Biochemist: The site on the HTH-type transcriptional repressor NicS from Paenibacillus mixes small hydrophobic side chains and a tyrosine with exposed backbone, a histidine and an arginine. How does a minibinder cover the greasy parts without leaving polar groups stripped of water and unpaired?

The target sequence is: MKNDIQGKDVKLKILNAAKTLFAQKGYEGTTVRQICDEAGVALALVSYHFGGKENVFYALFETYAPSFLQKAYDLADPVADLQSLIREFARFRLAEPELINLLQQEVMMQSPRLEKVQHIVYALWLQLRAILEAGKRQGRFEYESLRHTVHFVVGTLIFTRNSPFLDPVLQSKEDLPVKEEQEDVIRYTISYILNGLKCNTP

The 83-residue starting binder is: SEDEELMERALAAIGDFFKALARGDEEEVARLLRNRGDYGVDPAELDGFFIQFFQKYDAELEALDPDDDAGFRRLFEEWWASR

Structure prediction before any mutation:
Amino acid sequence: MKNDIQGKDVKLKILNAAKTLFAQKGYEGTTVRQICDEAGVALALVSYHFGGKENVFYALFETYAPSFLQKAYDLADPVADLQSLIREFARFRLAEPELINLLQQEVMMQSPRLEKVQHIVYALWLQLRAILEAGKRQGRFEYESLRHTVHFVVGTLIFTRNSPFLDPVLQSKEDLPVKEEQEDVIRYTISYILNGLKCNTP
Amino acid sequence: SEDEELMERALAAIGDFFKALARGDEEEVARLLRNRGDYGVDPAELDGFFIQFFQKYDAELEALDPDDDAGFRRLFEEWWASR
């Protein structure tokens, strides 16, 4: 009857459960049984559909990583290209915070699993490098070190306002009903990065 | 009969998978999945059988001794008759 539809539903249930659990407990701290219990599926179906926990991990990135991570920028206007990259990444962070958290965990651990998924993120960072180089050649960006500049931009994009870690130091958020729109956060991020590149835009 | 032949082929495929899984033999599980077409059952149809059978009998299969061929067959035949 609907075996193909039923199979797709089972795969997505497993992937959604795994995304949540991996982000909460880490890869090593999550068992196949926990994934199955959270997904409401029989234990054997993780092995059947994915072959095991490691393949579930890889399938998360194939399923949930947005297509813009593979976007090719033409570099005709590197200021506009950089703004587009920042905007898309910020939207990705809002839409998939668990995937971002998981990737950060794997980077910090220097996980061997990174080798199979790193091409997804390296394609984006290679485009960032190309944008920064084109902007400098065109006189639109100024910086002394490409290497440090890439680290500063990537670090700014990865560690952002959606982390409550610094709230106790900042204190302004504990007792005040302050809410910032995502577009304000994106605007602040773009302004900070472009100012660091000594680039004036509206 | 053709239905009994289909059942026996599906039983062989699903039984091999169950044993490999229950023994923790990840390499054999992967091999069985790659070669599941070798059992003489349309792979899409076999996938449906896998999903339905394991979903219905999750607890019983978890408790079942992987060497209890008769027990496995009884569960599979019960499912087959009611599918």

Structural biologist: It starts with helix 3 along the site, supported by helices 1 and 2. All structures and mutation effects here come from computation rather than experiment. Each step is compared with the current lead, initially this starting design.

Biochemist: What does D47S do in the binder's helix 3?

Structural biologist: Predicted binding is essentially unchanged, so the mutation is not kept. D47 lies against target Y48 and hydrogen-bonds to it, and serine does both too. That suggests a small polar group suffices here, with or without a charge.

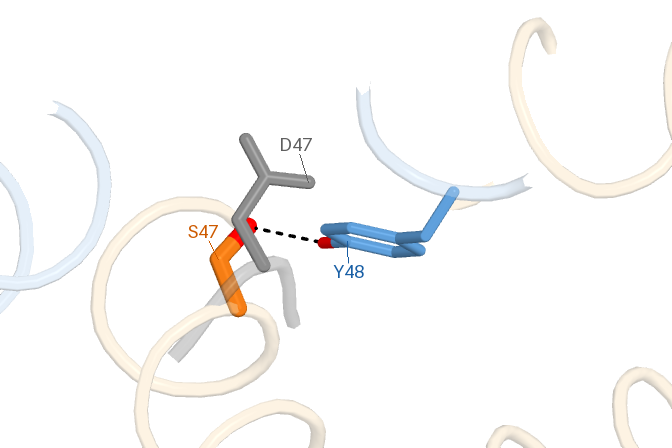
D47S beside target Y48, with the old side chain gray, the new one orange and the target blue. Only one of the repeated predictions is pictured each time, with dashes for its possible hydrogen bonds; the description keeps to bonds found in a majority of the models.

Biochemist: And A44I+D47M, in the same helix?

Structural biologist: The pair is predicted to impair binding. Binder A44 only grazes target N3 and D4, while D47 engages target Y48. The variant cannot be placed reliably, so its contacts are unknown. Losing the hydrogen bond is a plausible cause, but so is the added bulk of isoleucine.

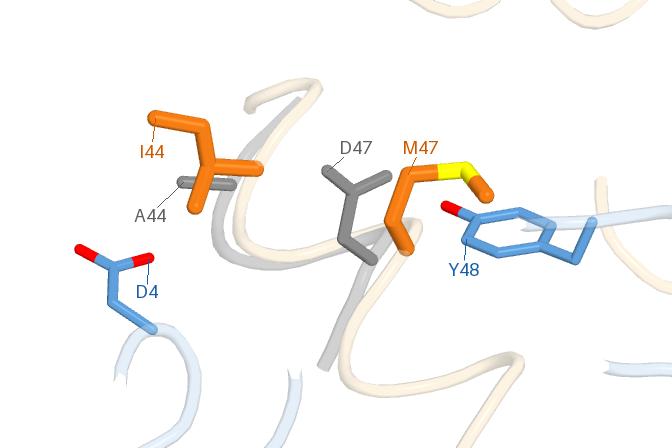
A44I+D47M overlaid on the earlier design's pose, with target D4 and Y48.

Biochemist: What about L33V in helix 2?

Structural biologist: It is predicted to improve binding greatly, and this variant becomes the current lead. Both leucine and valine rest against target Y48, so the contacts alone don't explain the gain. Perhaps the shorter side chain lets the binder settle more comfortably around the ring.

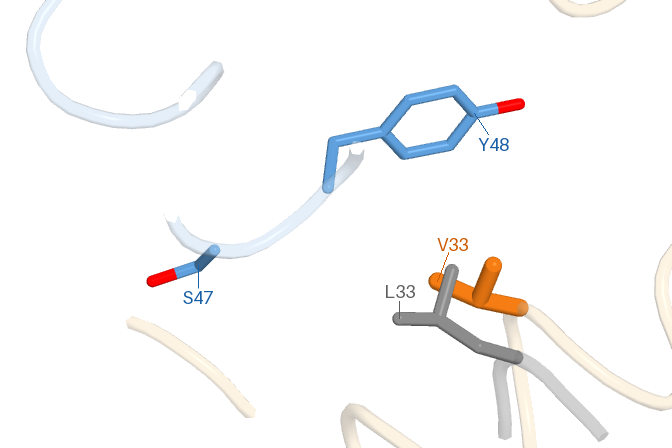
L33V with target S47 and Y48.

Biochemist: With V33 in place, how does F17W+Q55Y fare?

Structural biologist: A severe impairment of binding is predicted. In the current lead, F17 on helix 1 covers target S47 and Y48. Q55 on helix 3 hydrogen-bonds to the backbone of target G40 and A42 and touches V41 and L45. No dependable arrangement emerges for the variant. Tyrosine cannot reproduce an amide's bonding geometry, and tryptophan may crowd its neighbors, so either could be responsible.

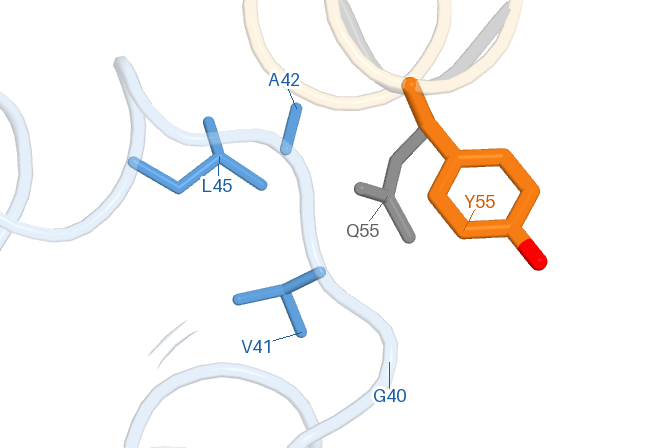
Q55Y overlaid on the earlier design's pose, with target G40, V41, A42 and L45.

Biochemist: Suppose helix 3 takes two carboxylates, A44D+I51E?

Structural biologist: Binding is predicted to stay about level, and neither is retained. Binder D44 finds no stable partner. I51 touches target Q6, V10, L45 and H49, whereas glutamate keeps V10 and H49 and adds a hydrogen bond to the histidine. Binder Q55 also loses target L45. The new bond may offset the reduced packing.

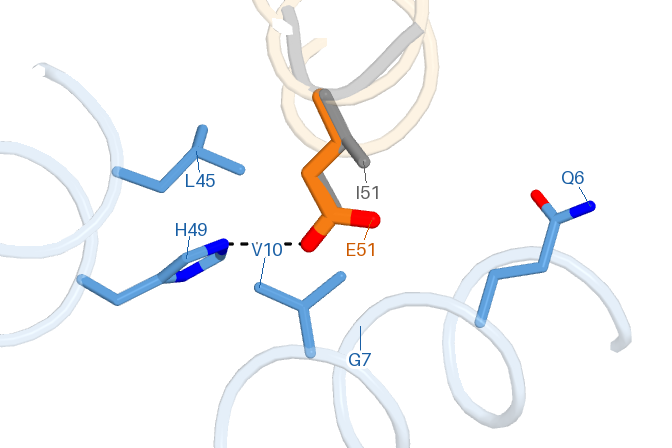
I51E among target Q6, G7, V10, L45 and H49.

Biochemist: What happens next door with F50V?

Structural biologist: This step is predicted to improve binding, so V50 joins V33 in the current lead. Phenylalanine contacts target L45 and Y48, and valine keeps only Y48. Meanwhile, binder F17 trades target S47 for A44. My inference is that less bulk beside the tyrosine lets the surfaces seat better.

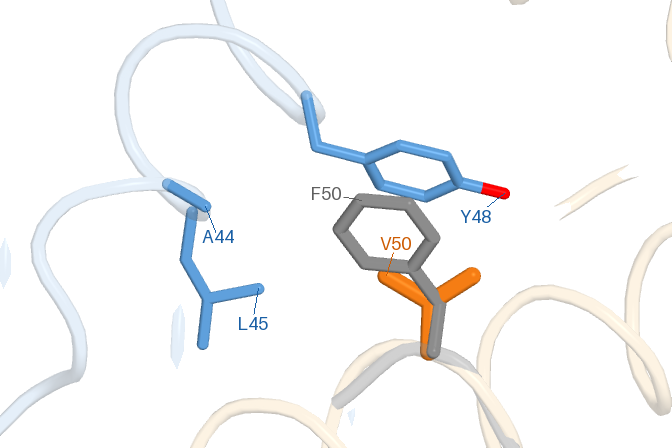
F50V with target A44, L45 and Y48.

Biochemist: And E62W, farther along helix 3?

Structural biologist: It makes little difference to predicted binding, and E62 stays. The glutamate's salt bridge with target R33 gives way to tryptophan lying against target L43. A hydrophobic contact seems able to stand in for the charged one.

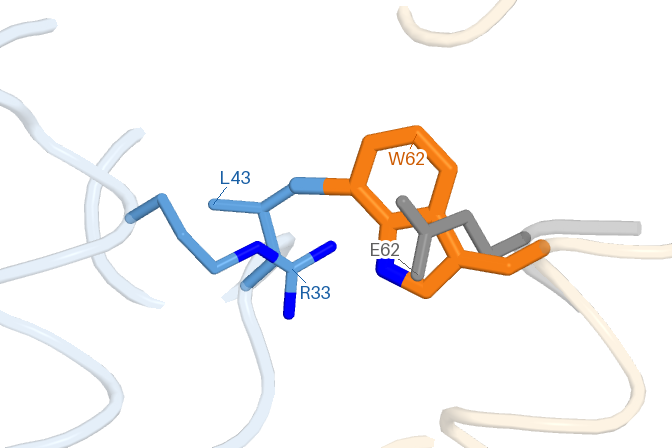
E62W with target R33 and L43.

Biochemist: How about Q55I+D58T?

Structural biologist: Together they are predicted to impair binding sharply. Q55 bonds to the backbone of target G40 and A42, while D58, a helical turn away, touches target A42 and bonds to the backbone of L43. The variant's placement is uncertain. Isoleucine has no side-chain donor or acceptor, and threonine has less reach than aspartate, so those backbone groups may go unpaired. The two effects can't be separated.

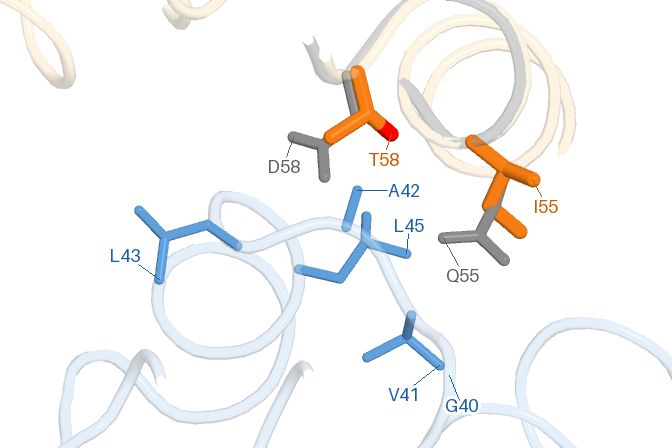
Q55I+D58T with target G40, V41, A42, L43 and L45.

Biochemist: What does I51A do by itself?

Structural biologist: The prediction is impaired binding. In the current lead, isoleucine nestles against target V10, L45 and H49, but alanine merely brushes I5, V10 and L45. Binder Q55 also loses target L45, and D58 loses its backbone bond. Since glutamate is tolerated in the earlier pair, reach may matter more here than strict hydrophobicity.

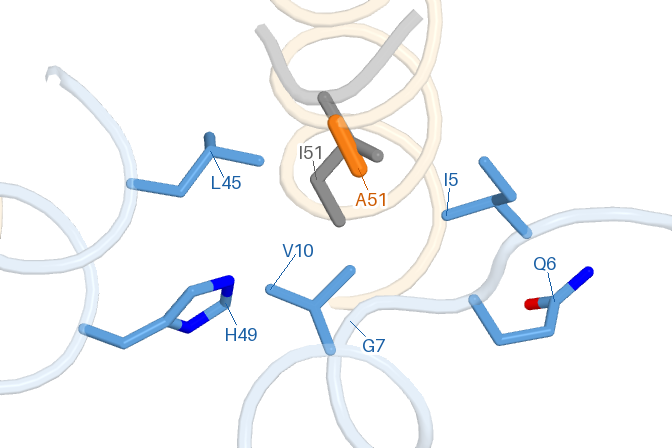
I51A among target I5, Q6, G7, V10, L45 and H49.

Biochemist: What comes of A44N+D47V?

Structural biologist: It is predicted to impair binding heavily. Binder A44 scarcely reaches target N3, D47 bonds to target Y48, and the variant gives no trustworthy complex to compare. Valine, unlike serine, cannot preserve that hydrogen bond, although the asparagine may contribute too.

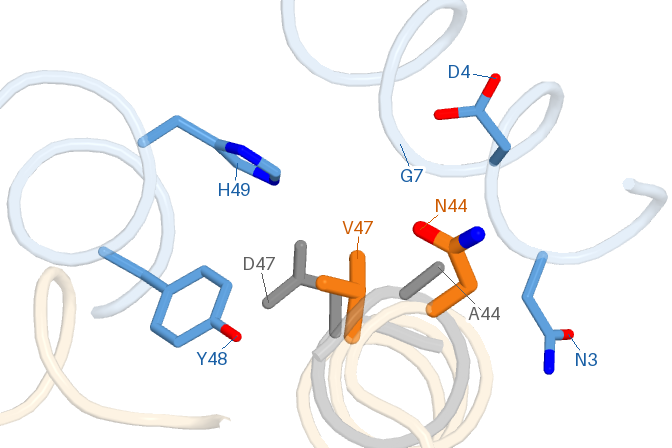
A44N+D47V with target N3, D4, G7, Y48 and H49.

Biochemist: And the aromatic pair V50W+D58F?

Structural biologist: Predicted binding is greatly impaired, with no convincing fit to the target. Tryptophan puts a large ring where V50 meets target Y48, a position that already prefers valine to phenylalanine. D58F removes the carboxylate that bonds to the backbone of target L43. Crowding at either position could explain it.

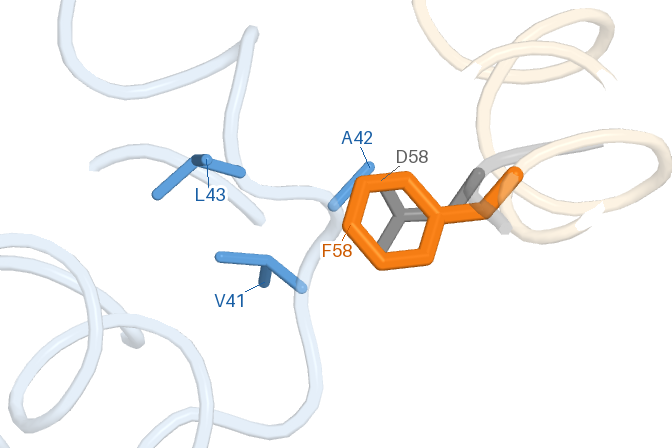
D58F overlaid on the earlier design's pose, with target V41, A42 and L43.

Biochemist: What about A59P, within helix 3?

Structural biologist: It comes out roughly neutral for predicted binding and is left behind. Neither residue makes a lasting target contact. Proline can distort a helix, and binder D58 does lose its bond to target L43, which suggests that this bond alone is dispensable.

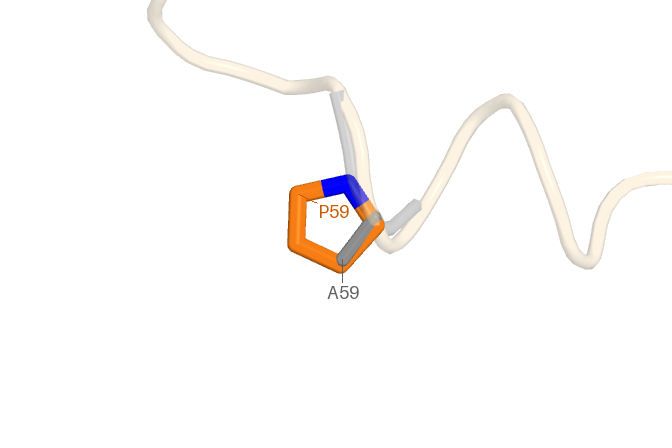
A59P in the binder, with no target residue near enough to draw.

Biochemist: Does D58E change anything?

Structural biologist: No appreciable change in binding is predicted, so D58 remains. Glutamate keeps both the contact with target A42 and the bond to the L43 backbone. There appears to be room for the extra methylene.

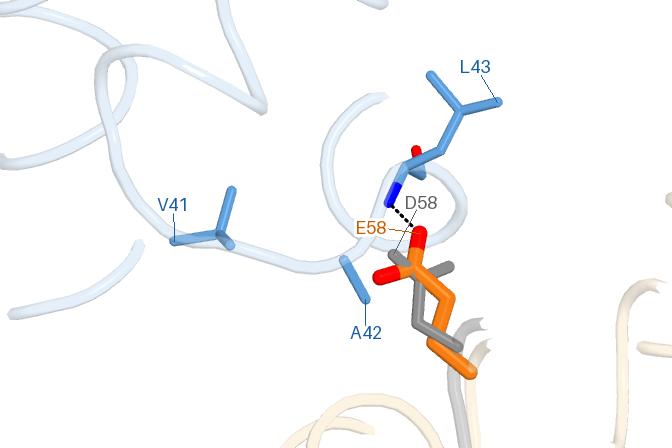
D58E with target V41, A42 and L43.

Biochemist: And D42N, in a binder loop?

Structural biologist: Predicted binding holds steady, as does the current lead. Neither side chain engages the target consistently, which probably explains why removing the charge matters so little.

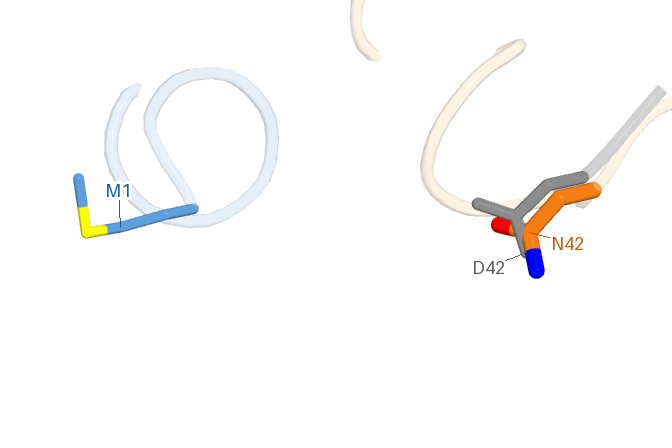
D42N with target M1.

Biochemist: How does L46W+D47W turn out?

Structural biologist: This step is predicted to impair binding badly. L46 on helix 3 only skims target Y48, while D47 bonds to it. Where the tryptophans would sit is unresolved. They may overfill the space around the tyrosine while sacrificing the aspartate's bond, but neither can be blamed individually.

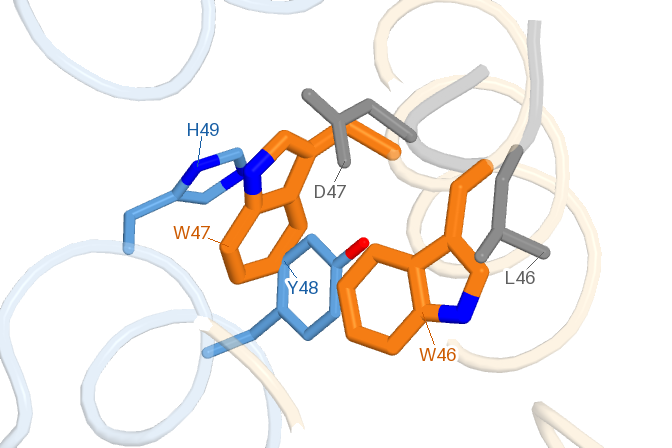
L46W+D47W overlaid on the earlier design's pose, with target Y48 and H49.

Biochemist: What about L21W+E62Q?

Structural biologist: The pair is predicted to improve binding, and both enter the current lead. L21 on helix 1 touches target A44, and tryptophan extends that coverage to L43. Binder Q62 replaces the salt bridge to target R33 with a hydrogen bond and also leans on L43. Burying that leucine more fully may be the benefit, though neither mutation can take sole credit.

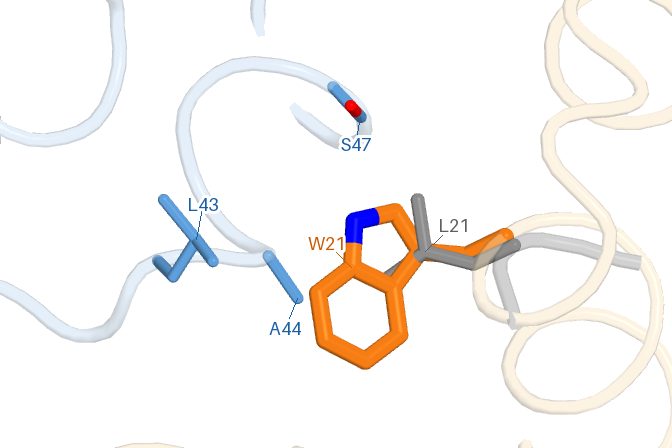
L21W with target L43, A44 and S47.

Biochemist: Which design ranks highest overall?

Structural biologist: The one carrying L21W+L33V+F50V+E62Q. It is predicted to bind far better than the start, and its interface is modelled with confidence.

Its sequence is: SEDEELMERALAAIGDFFKAWARGDEEEVARLVRNRGDYGVDPAELDGFVIQFFQKYDAELQALDPDDDAGFRRLFEEWWASR

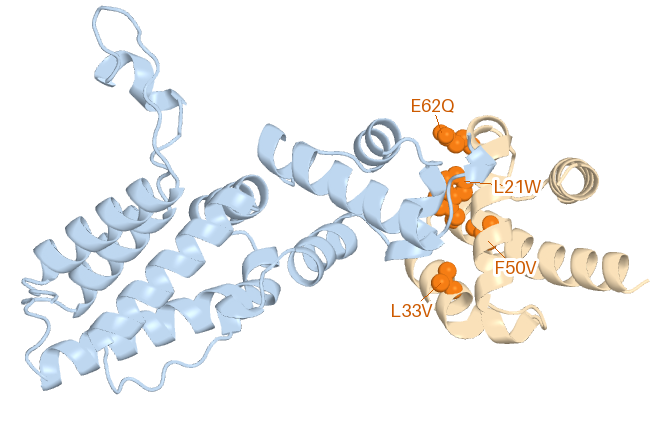
The final complex, with the target pale blue, the binder pale orange and the side chains of L21W+L33V+F50V+E62Q as orange spheres.

Biochemist: So what does this target want from a binder?

Structural biologist: Around target Y48, the predictions favor compact hydrophobic residues at binder positions 33 and 50, alongside F17, with a small hydrogen-bonding residue such as aspartate or serine at 47. Over target L43 and A44 they favor aromatic cover, supplied by binder W21, with F17 and F54 also on the alanine. Binder position 51 needs the length to reach target V10 and H49. The target backbone from G40 to L43 is well served by binder Q55 and either carboxylate at 58, while position 62 accepts varied chemistry facing target R33 and L43.

The predictions disfavor trimming binder position 51 to alanine or putting large rings at 50. They also argue against hydrophobic or aromatic replacements at 47, 55 and 58, although that evidence comes entirely from paired mutations.